# Substitutions in an antibody Fv against Actinomyces acyl carrier protein

Target, acyl carrier protein from Actinomyces: MGHNAPAPTDDGAPGPSQPKERAVADTAEILSVITQIVAEEAALAPEAVTRDSRFAQDLDIDSLGLLTIATQVEERLDVTLDDSLIPTLPTVGALVDLVAAQRA

Starting Fv: VH: EVTLKESGPALVKPTQTLTLTCTFSGFSPSTAGGIMGWIRQPPGKALEWLANIYRRDFKFYNPSLKNRLTISKDTSKNQVVLTMTNMDPVDTATYYCARERIFRFDVWGQGTMVTVSS VL: DIQMTQSPSSLSASVGDRVTITCLASEDIKKKLAWYQQKPGKAPKLLIYAASSLESGVPSRFSGSGSGTDYTLTISSLQPEDFATYYCQQNNLPTVTFGGGTKVEIK

The two are predicted to dock like this:
């Protein structure tokens, strides 16, 4: 009467490309990449940049900096951003949402 | 509250160099490293952009005036300085400093009138 | 150099009128266009940025539209305090250009 009762299963294994898990991972990837790009431009640590961070008021990002961020976002995330929308983005989160909508 | 104030001479003789200082307050030191521009307006005429200074000391000048203009900033004094060489009576104008944020000037100083005459 | 052609150079209107001012760029400025109001002896005041975005505290009777090279400022119902000179401004880096201005006078 031997049975093997191993430890509880590890739930950390990544699931392969399911639509729901991919959509969550894409959003988390988008936020992580944009946060690093923005922190680099603002000369801040990545943990100082959040979805709610305002480009002008909180991060002191100027027009030249915002265009630099947009260009790097397009390159790293393989998207094309509508250049006319860039001046109207108030926060890092707004940029994340714009990119996420274009990939969906 | 963010405020900007221009200072400099009211009267300059032809060929002299004009130096204007913009002093700003209500900014943090990091915000003081932000973006400032200079705009002028001859009496009864349109606004004319002169120069902007951006983060990391990037500078852009009106191409028609760039040989005469220098813009710099002193973050320790919350100041942006414009110099304009070889002044002429046609340069008589009100000179404004303004804060640039995301492709617009959202805060302006009151302006300082500079008259160039012999 | 990007040229900004603003028209008309002046206009007369009555309180309550709809006023339209146009600004033409010599090349595509990608909606990097702002509108300013200036009263005599005062600094300009920002009204509209990014072609159509209303600056905080600006009355909703002001609106902006356009794209590419063609842009419009509209005052839907002119008020006594709206008599001023209006300027458009492009900032499609690296240069900034103002339009020639439109003086709005009371009829």

The site combines acidic residues (E41, D60, D62, D83) with a helical stretch bearing S63, L64, L66 and L67, and a nearby loop proline, P87. Binder residues carry VH or VL, unprefixed residues are the target's, and numbering is sequential along each chain. All structures and outcomes here are computed, not measured.

## VH I35K + VL S53H

This pair is predicted to impair binding severely. In the parent sequence, VH I35 rests against D62 and VL S53 grazes T88. The variant has no reliable pose. Lysine may fit poorly beside D62 despite its complementary charge, but neither substitution is tested alone.

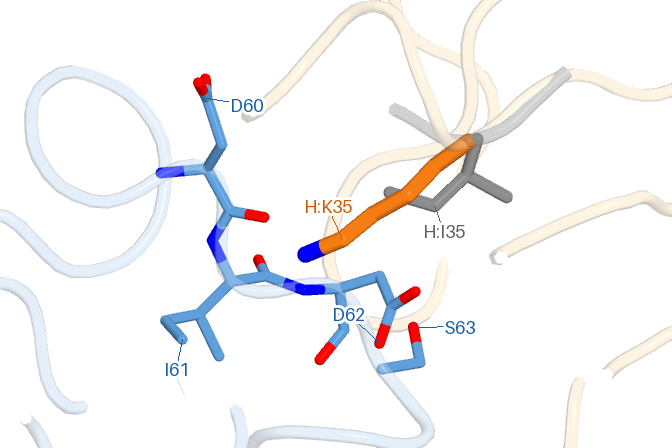
VH I35K near D60 to S63, overlaid on the parent's pose, with the old side chain gray, the new orange and target residues blue. The close-ups each come from a single predicted structure, whose polar contacts are dashed; the discussion ignores those that don't recur across predictions.

## VH S30N + VH I102V

The variant scores below the parent sequence. VH S30 originally hydrogen-bonds to D60, while VH I102 contacts L66 and P87 and bonds to S63 through its backbone. Either change could disturb these contacts, and the new arrangement is uncertain.

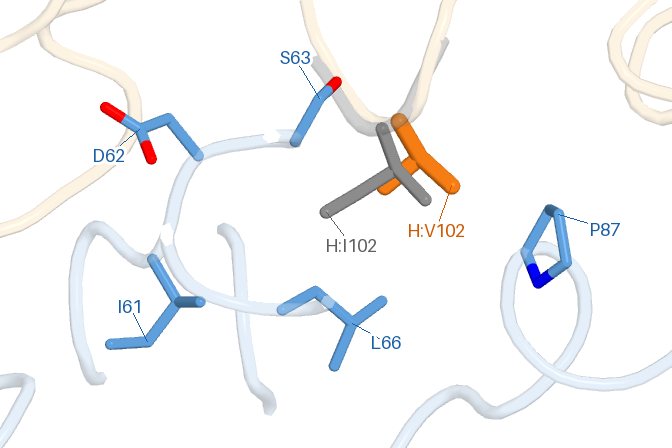
VH I102V overlaid near S63, L66 and P87.

## VL L93Y

With tyrosine here, the modelled interaction gets weaker. VL L93 nestles against S63, L64 and L67. A bulky phenol may suit this largely aliphatic patch less well, though the variant cannot be placed confidently.

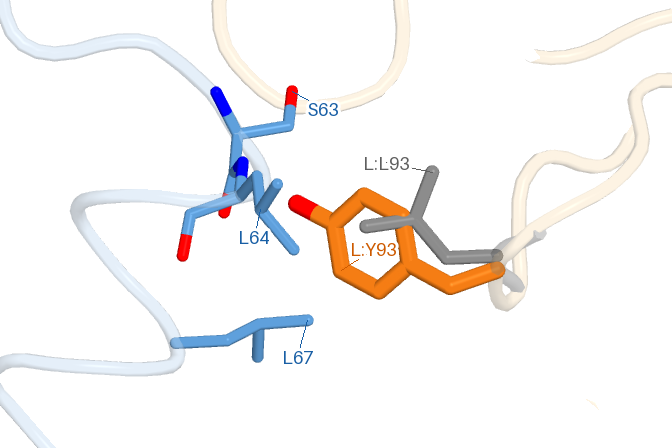
VL L93Y overlaid near S63, L64 and L67.

## VH E100D

This substitution is predicted to be highly damaging. VH E100 hydrogen-bonds to S63. Aspartate keeps the charge but is one methylene shorter, so reach probably matters, although no dependable pose confirms it.

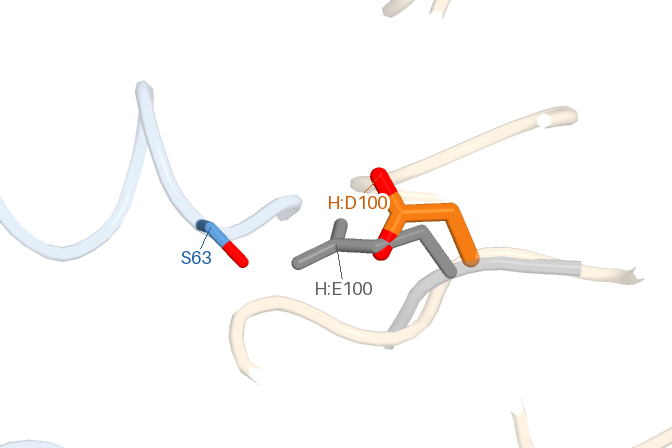
VH E100D overlaid beside S63.

## VH Y54H

The histidine variant is expected to be a much weaker binder. VH Y54 lies against D62 and L64, which a smaller, more polar ring may cover less well. The histidine's own contacts are unresolved.

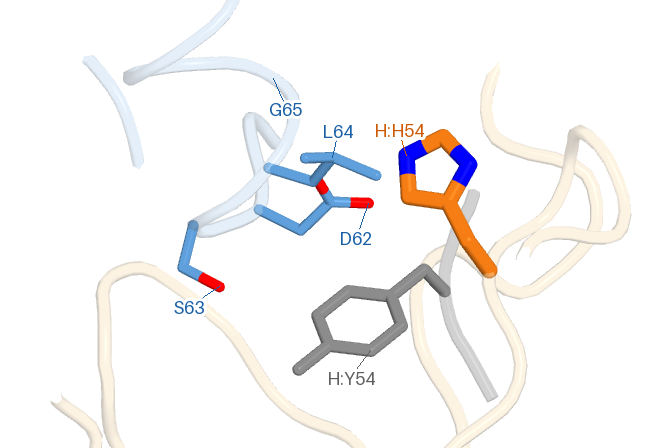
VH Y54H with D62, S63 and L64.

## VL K32F

Phenylalanine is predicted to improve binding, and this variant becomes the parent sequence. VL K32 forms a salt bridge with D83 and touches P87; VL F32 lies against both. Elsewhere, VH R55 stops packing against D62. Aromatic rings pair well with proline, which may outweigh the lost charge pair.

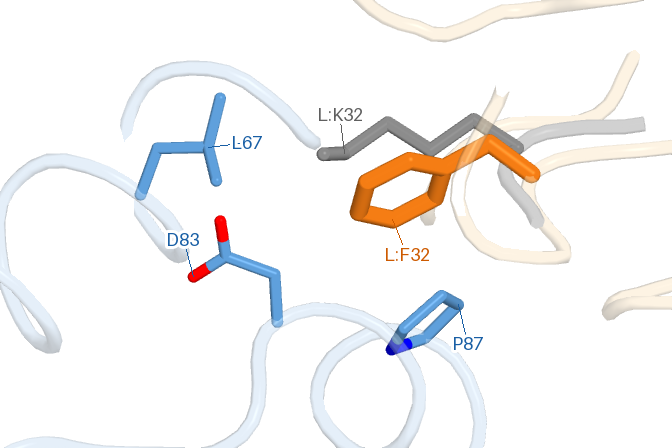
VL K32F with L67, D83 and P87.

## VH E100Y + VH F103T

Together these score far below the parent sequence, and no trustworthy pose emerges. They remove both the carboxylate that bonds to S63 and the ring that covers S63, L67 and P87. Either loss could explain the drop.

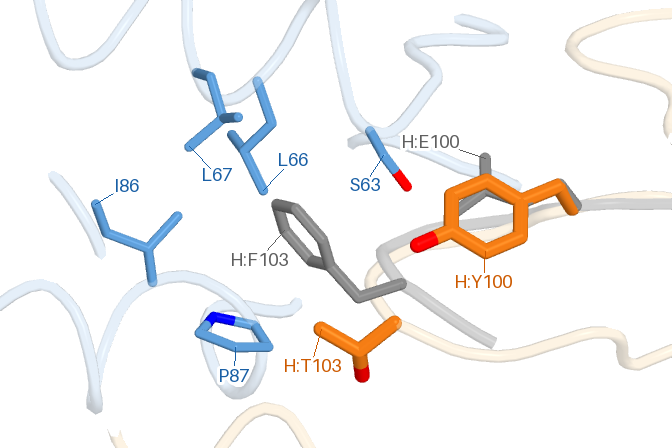
VH E100Y + VH F103T overlaid near S63, L67 and P87.

## VH Y54H + VH R56N

The modelled interaction gets much weaker, leaving the pose uncertain. In the parent sequence, VH R56 holds E41 through a salt bridge and a hydrogen bond to its backbone. Neutral asparagine cannot form that bridge, but VH Y54H is already very damaging alone, so the cost of VH R56N is unknown.

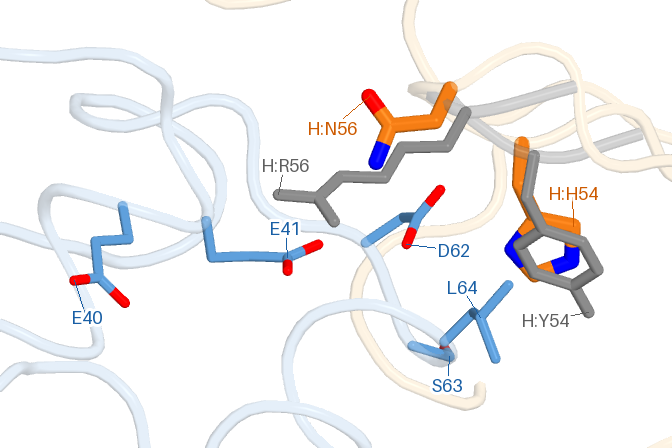
VH Y54H + VH R56N with E41, D62 and L64.

## VH P29S

Serine is predicted to be tolerated, scoring about level with the parent sequence. Neither residue makes a lasting contact with the target, which fits the neutral result. The substitution is not carried forward.

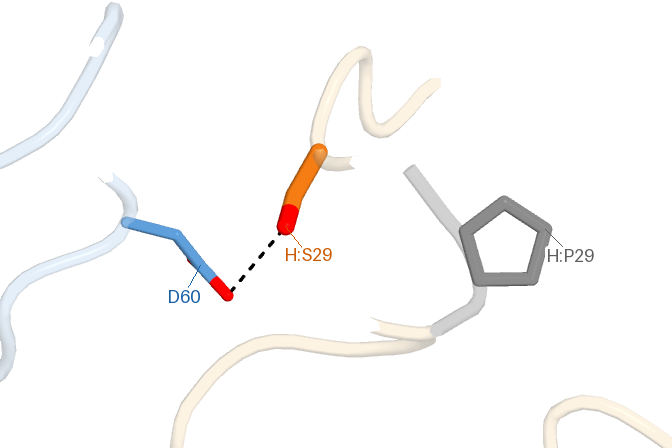
VH P29S near D60, with the parent overlaid on the variant's pose.

## VH S28K + VL L93T

A far weaker binder is expected from this pair. VH S28 has no stable target contact, whereas VL L93 meets S63, L64 and L67. Small, polar threonine may serve those leucines poorly, but the pose is unreliable and the added lysine could also contribute.

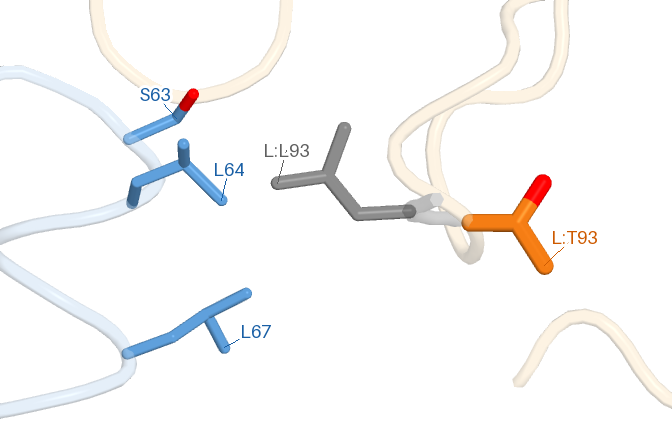
VL L93T with S63, L64 and L67.

## VH I102L + VL L93I

The modelled interaction gets stronger, and both substitutions enter the parent sequence. VL I93 retains the contacts with S63, L64 and L67. VH L102 keeps the backbone hydrogen bond to S63 but gives up packing against L66 and P87. Both swaps alter branching while preserving size and hydrophobicity. The contacts do not explain the gain, and neither swap can be credited alone.

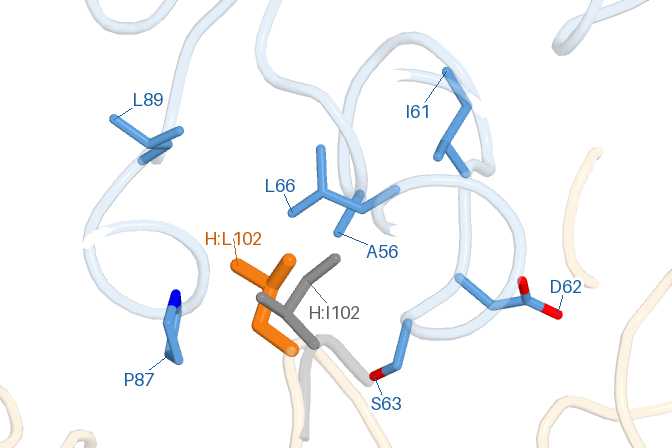
VH I102L with S63, L66 and P87.

## VL Y49I

This framework substitution is predicted to impair binding sharply. VL Y49 only brushes P87, too little to explain the effect, and the variant has no settled pose. The ring may instead support neighbouring binding loops.

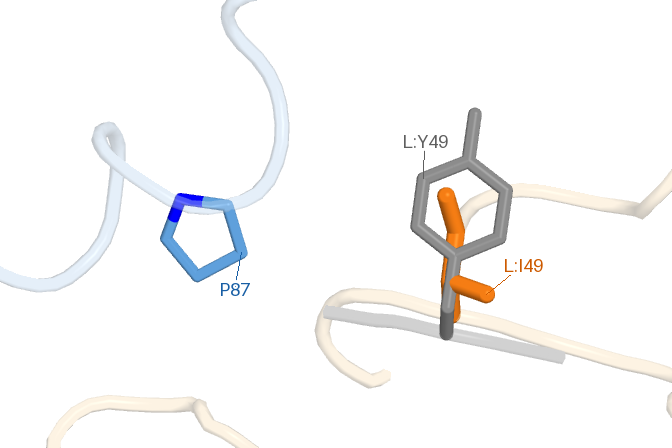
VL Y49I overlaid beside P87.

## VH R101H

Histidine scores below the parent's arginine. VH R101 leans on A56, whereas VH H101 hardly reaches it, and VH R55 loses its hydrogen bond to the A42 backbone. The longer side chain may help seat the Fv.

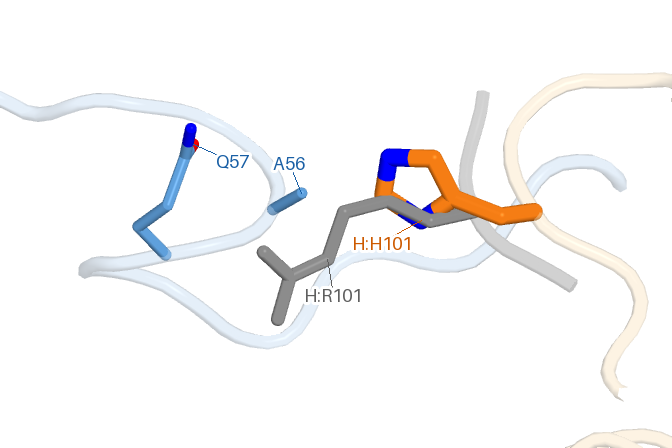
VH R101H with A56 and Q57.

## VH I35A

The alanine variant is expected to be a stronger binder and becomes the parent sequence. Packing against D62 fades to a light touch, while the VH G33 backbone gains a hydrogen bond to D60. A small side chain may let CDR-H1 settle closer, which would also fit the poor result of the pair containing VH I35K.

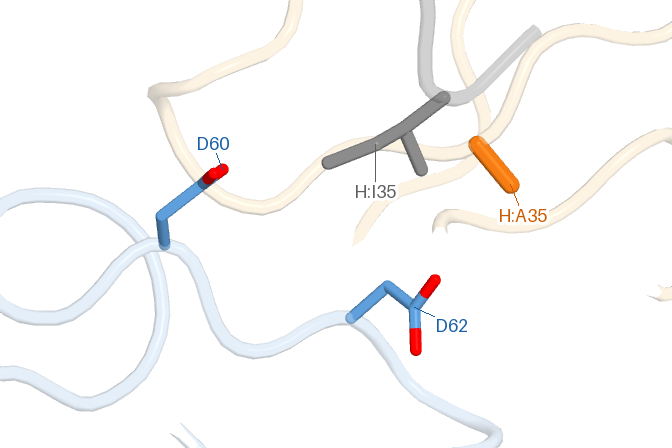
VH I35A with D60 and D62.

## VH R55N

Predicted binding is essentially unchanged, and the parent sequence keeps arginine. VH R55 bonds to the E41 and A42 backbones, and packs and forms a salt bridge with D60. VH N55 instead bonds to the D60 backbone and rests against D62. Both bond to D62 through their own backbone, and the exchanged contacts may roughly balance.

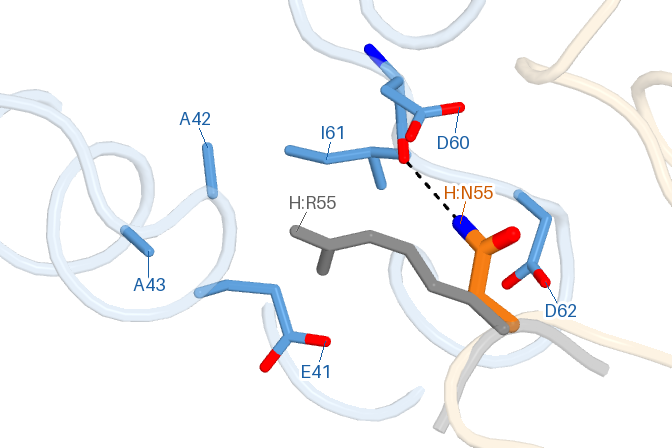
VH R55N with E41, A42, D60 and D62.

## VH R101Q

Glutamine is predicted to be damaging. Packing against A56 gives way to glancing contacts with A56 and S63, and VH R104 loses its hydrogen bond to the P87 backbone. As with histidine, arginine's reach or its charge near an acidic target may be what is missing.

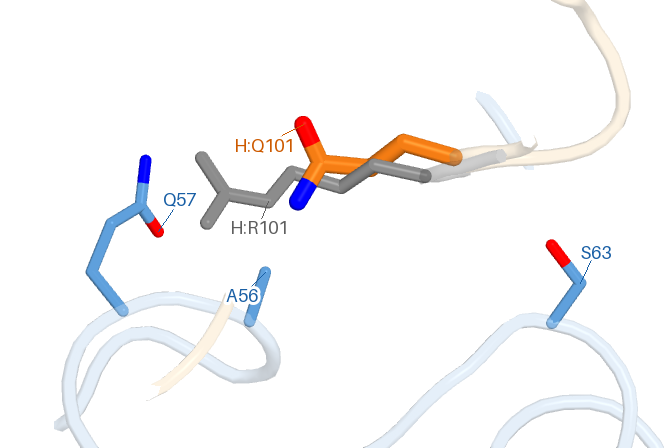
VH R101Q with A56, Q57 and S63.

## VH Y54H + VH D106S

This variant scores far below the parent sequence. VH H54 still touches D62 and L64 and adds a hydrogen bond to D62; VH position 106 has no steady target contact before or after. VH R56 gains a bond to the E40 backbone and VH F60 meets L64, but VH R104 loses its bond to P87 and VL F32 its packing against D83. These mixed changes do not readily explain the large drop, though it matches the other VH Y54H variants.

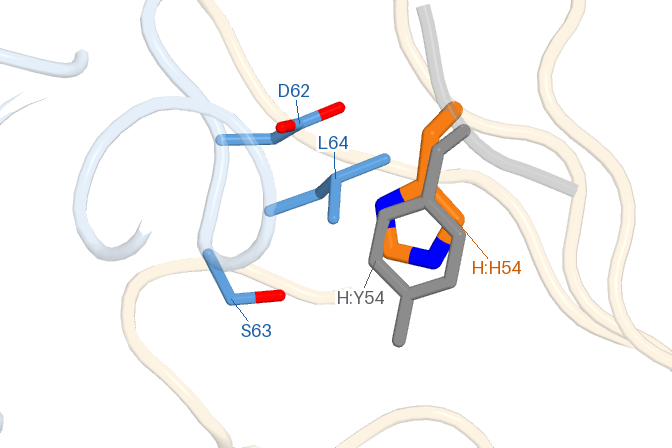
VH Y54H with D62, S63 and L64.

## VH I35A + VH I102L + VL K32F + VL L93I

The best design carries these four substitutions and scores far above the starting Fv, with moderate confidence in its predicted interface.

Final Fv: VH: EVTLKESGPALVKPTQTLTLTCTFSGFSPSTAGGAMGWIRQPPGKALEWLANIYRRDFKFYNPSLKNRLTISKDTSKNQVVLTMTNMDPVDTATYYCARERLFRFDVWGQGTMVTVSS VL: DIQMTQSPSSLSASVGDRVTITCLASEDIKKFLAWYQQKPGKAPKLLIYAASSLESGVPSRFSGSGSGTDYTLTISSLQPEDFATYYCQQNNIPTVTFGGGTKVEIK

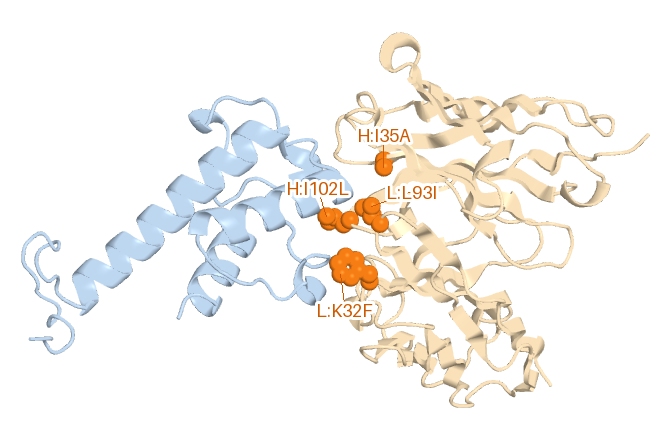
The final complex, with the target pale blue, the binder pale orange and side chains that differ from the start as orange spheres.

## What this target wants from a binder

Around D62 to L67, the predictions favor tyrosine at VH 54, glutamate at VH 100 to reach S63, and an aliphatic side chain at VL 93, best as isoleucine alongside VH L102. Near P87 they favor aromatic rings at VL 32 and VL 49, and against A56, arginine at VH 101. Alanine suits VH 35, where it may free the loop backbone to meet D60. VH F103 against L67 and P87, and VH R56 paired with E41, also carry the modelled interface, though neither is varied alone.

VH 29 tolerates serine, and VH 55 asparagine. The predictions disfavor histidine at VH 54, shorter side chains at VH 100 or VH 101, tyrosine at VL 93 and isoleucine at VL 49. Although the site is acidic, they do not reward every salt bridge, and side-chain fit appears to matter at least as much as charge.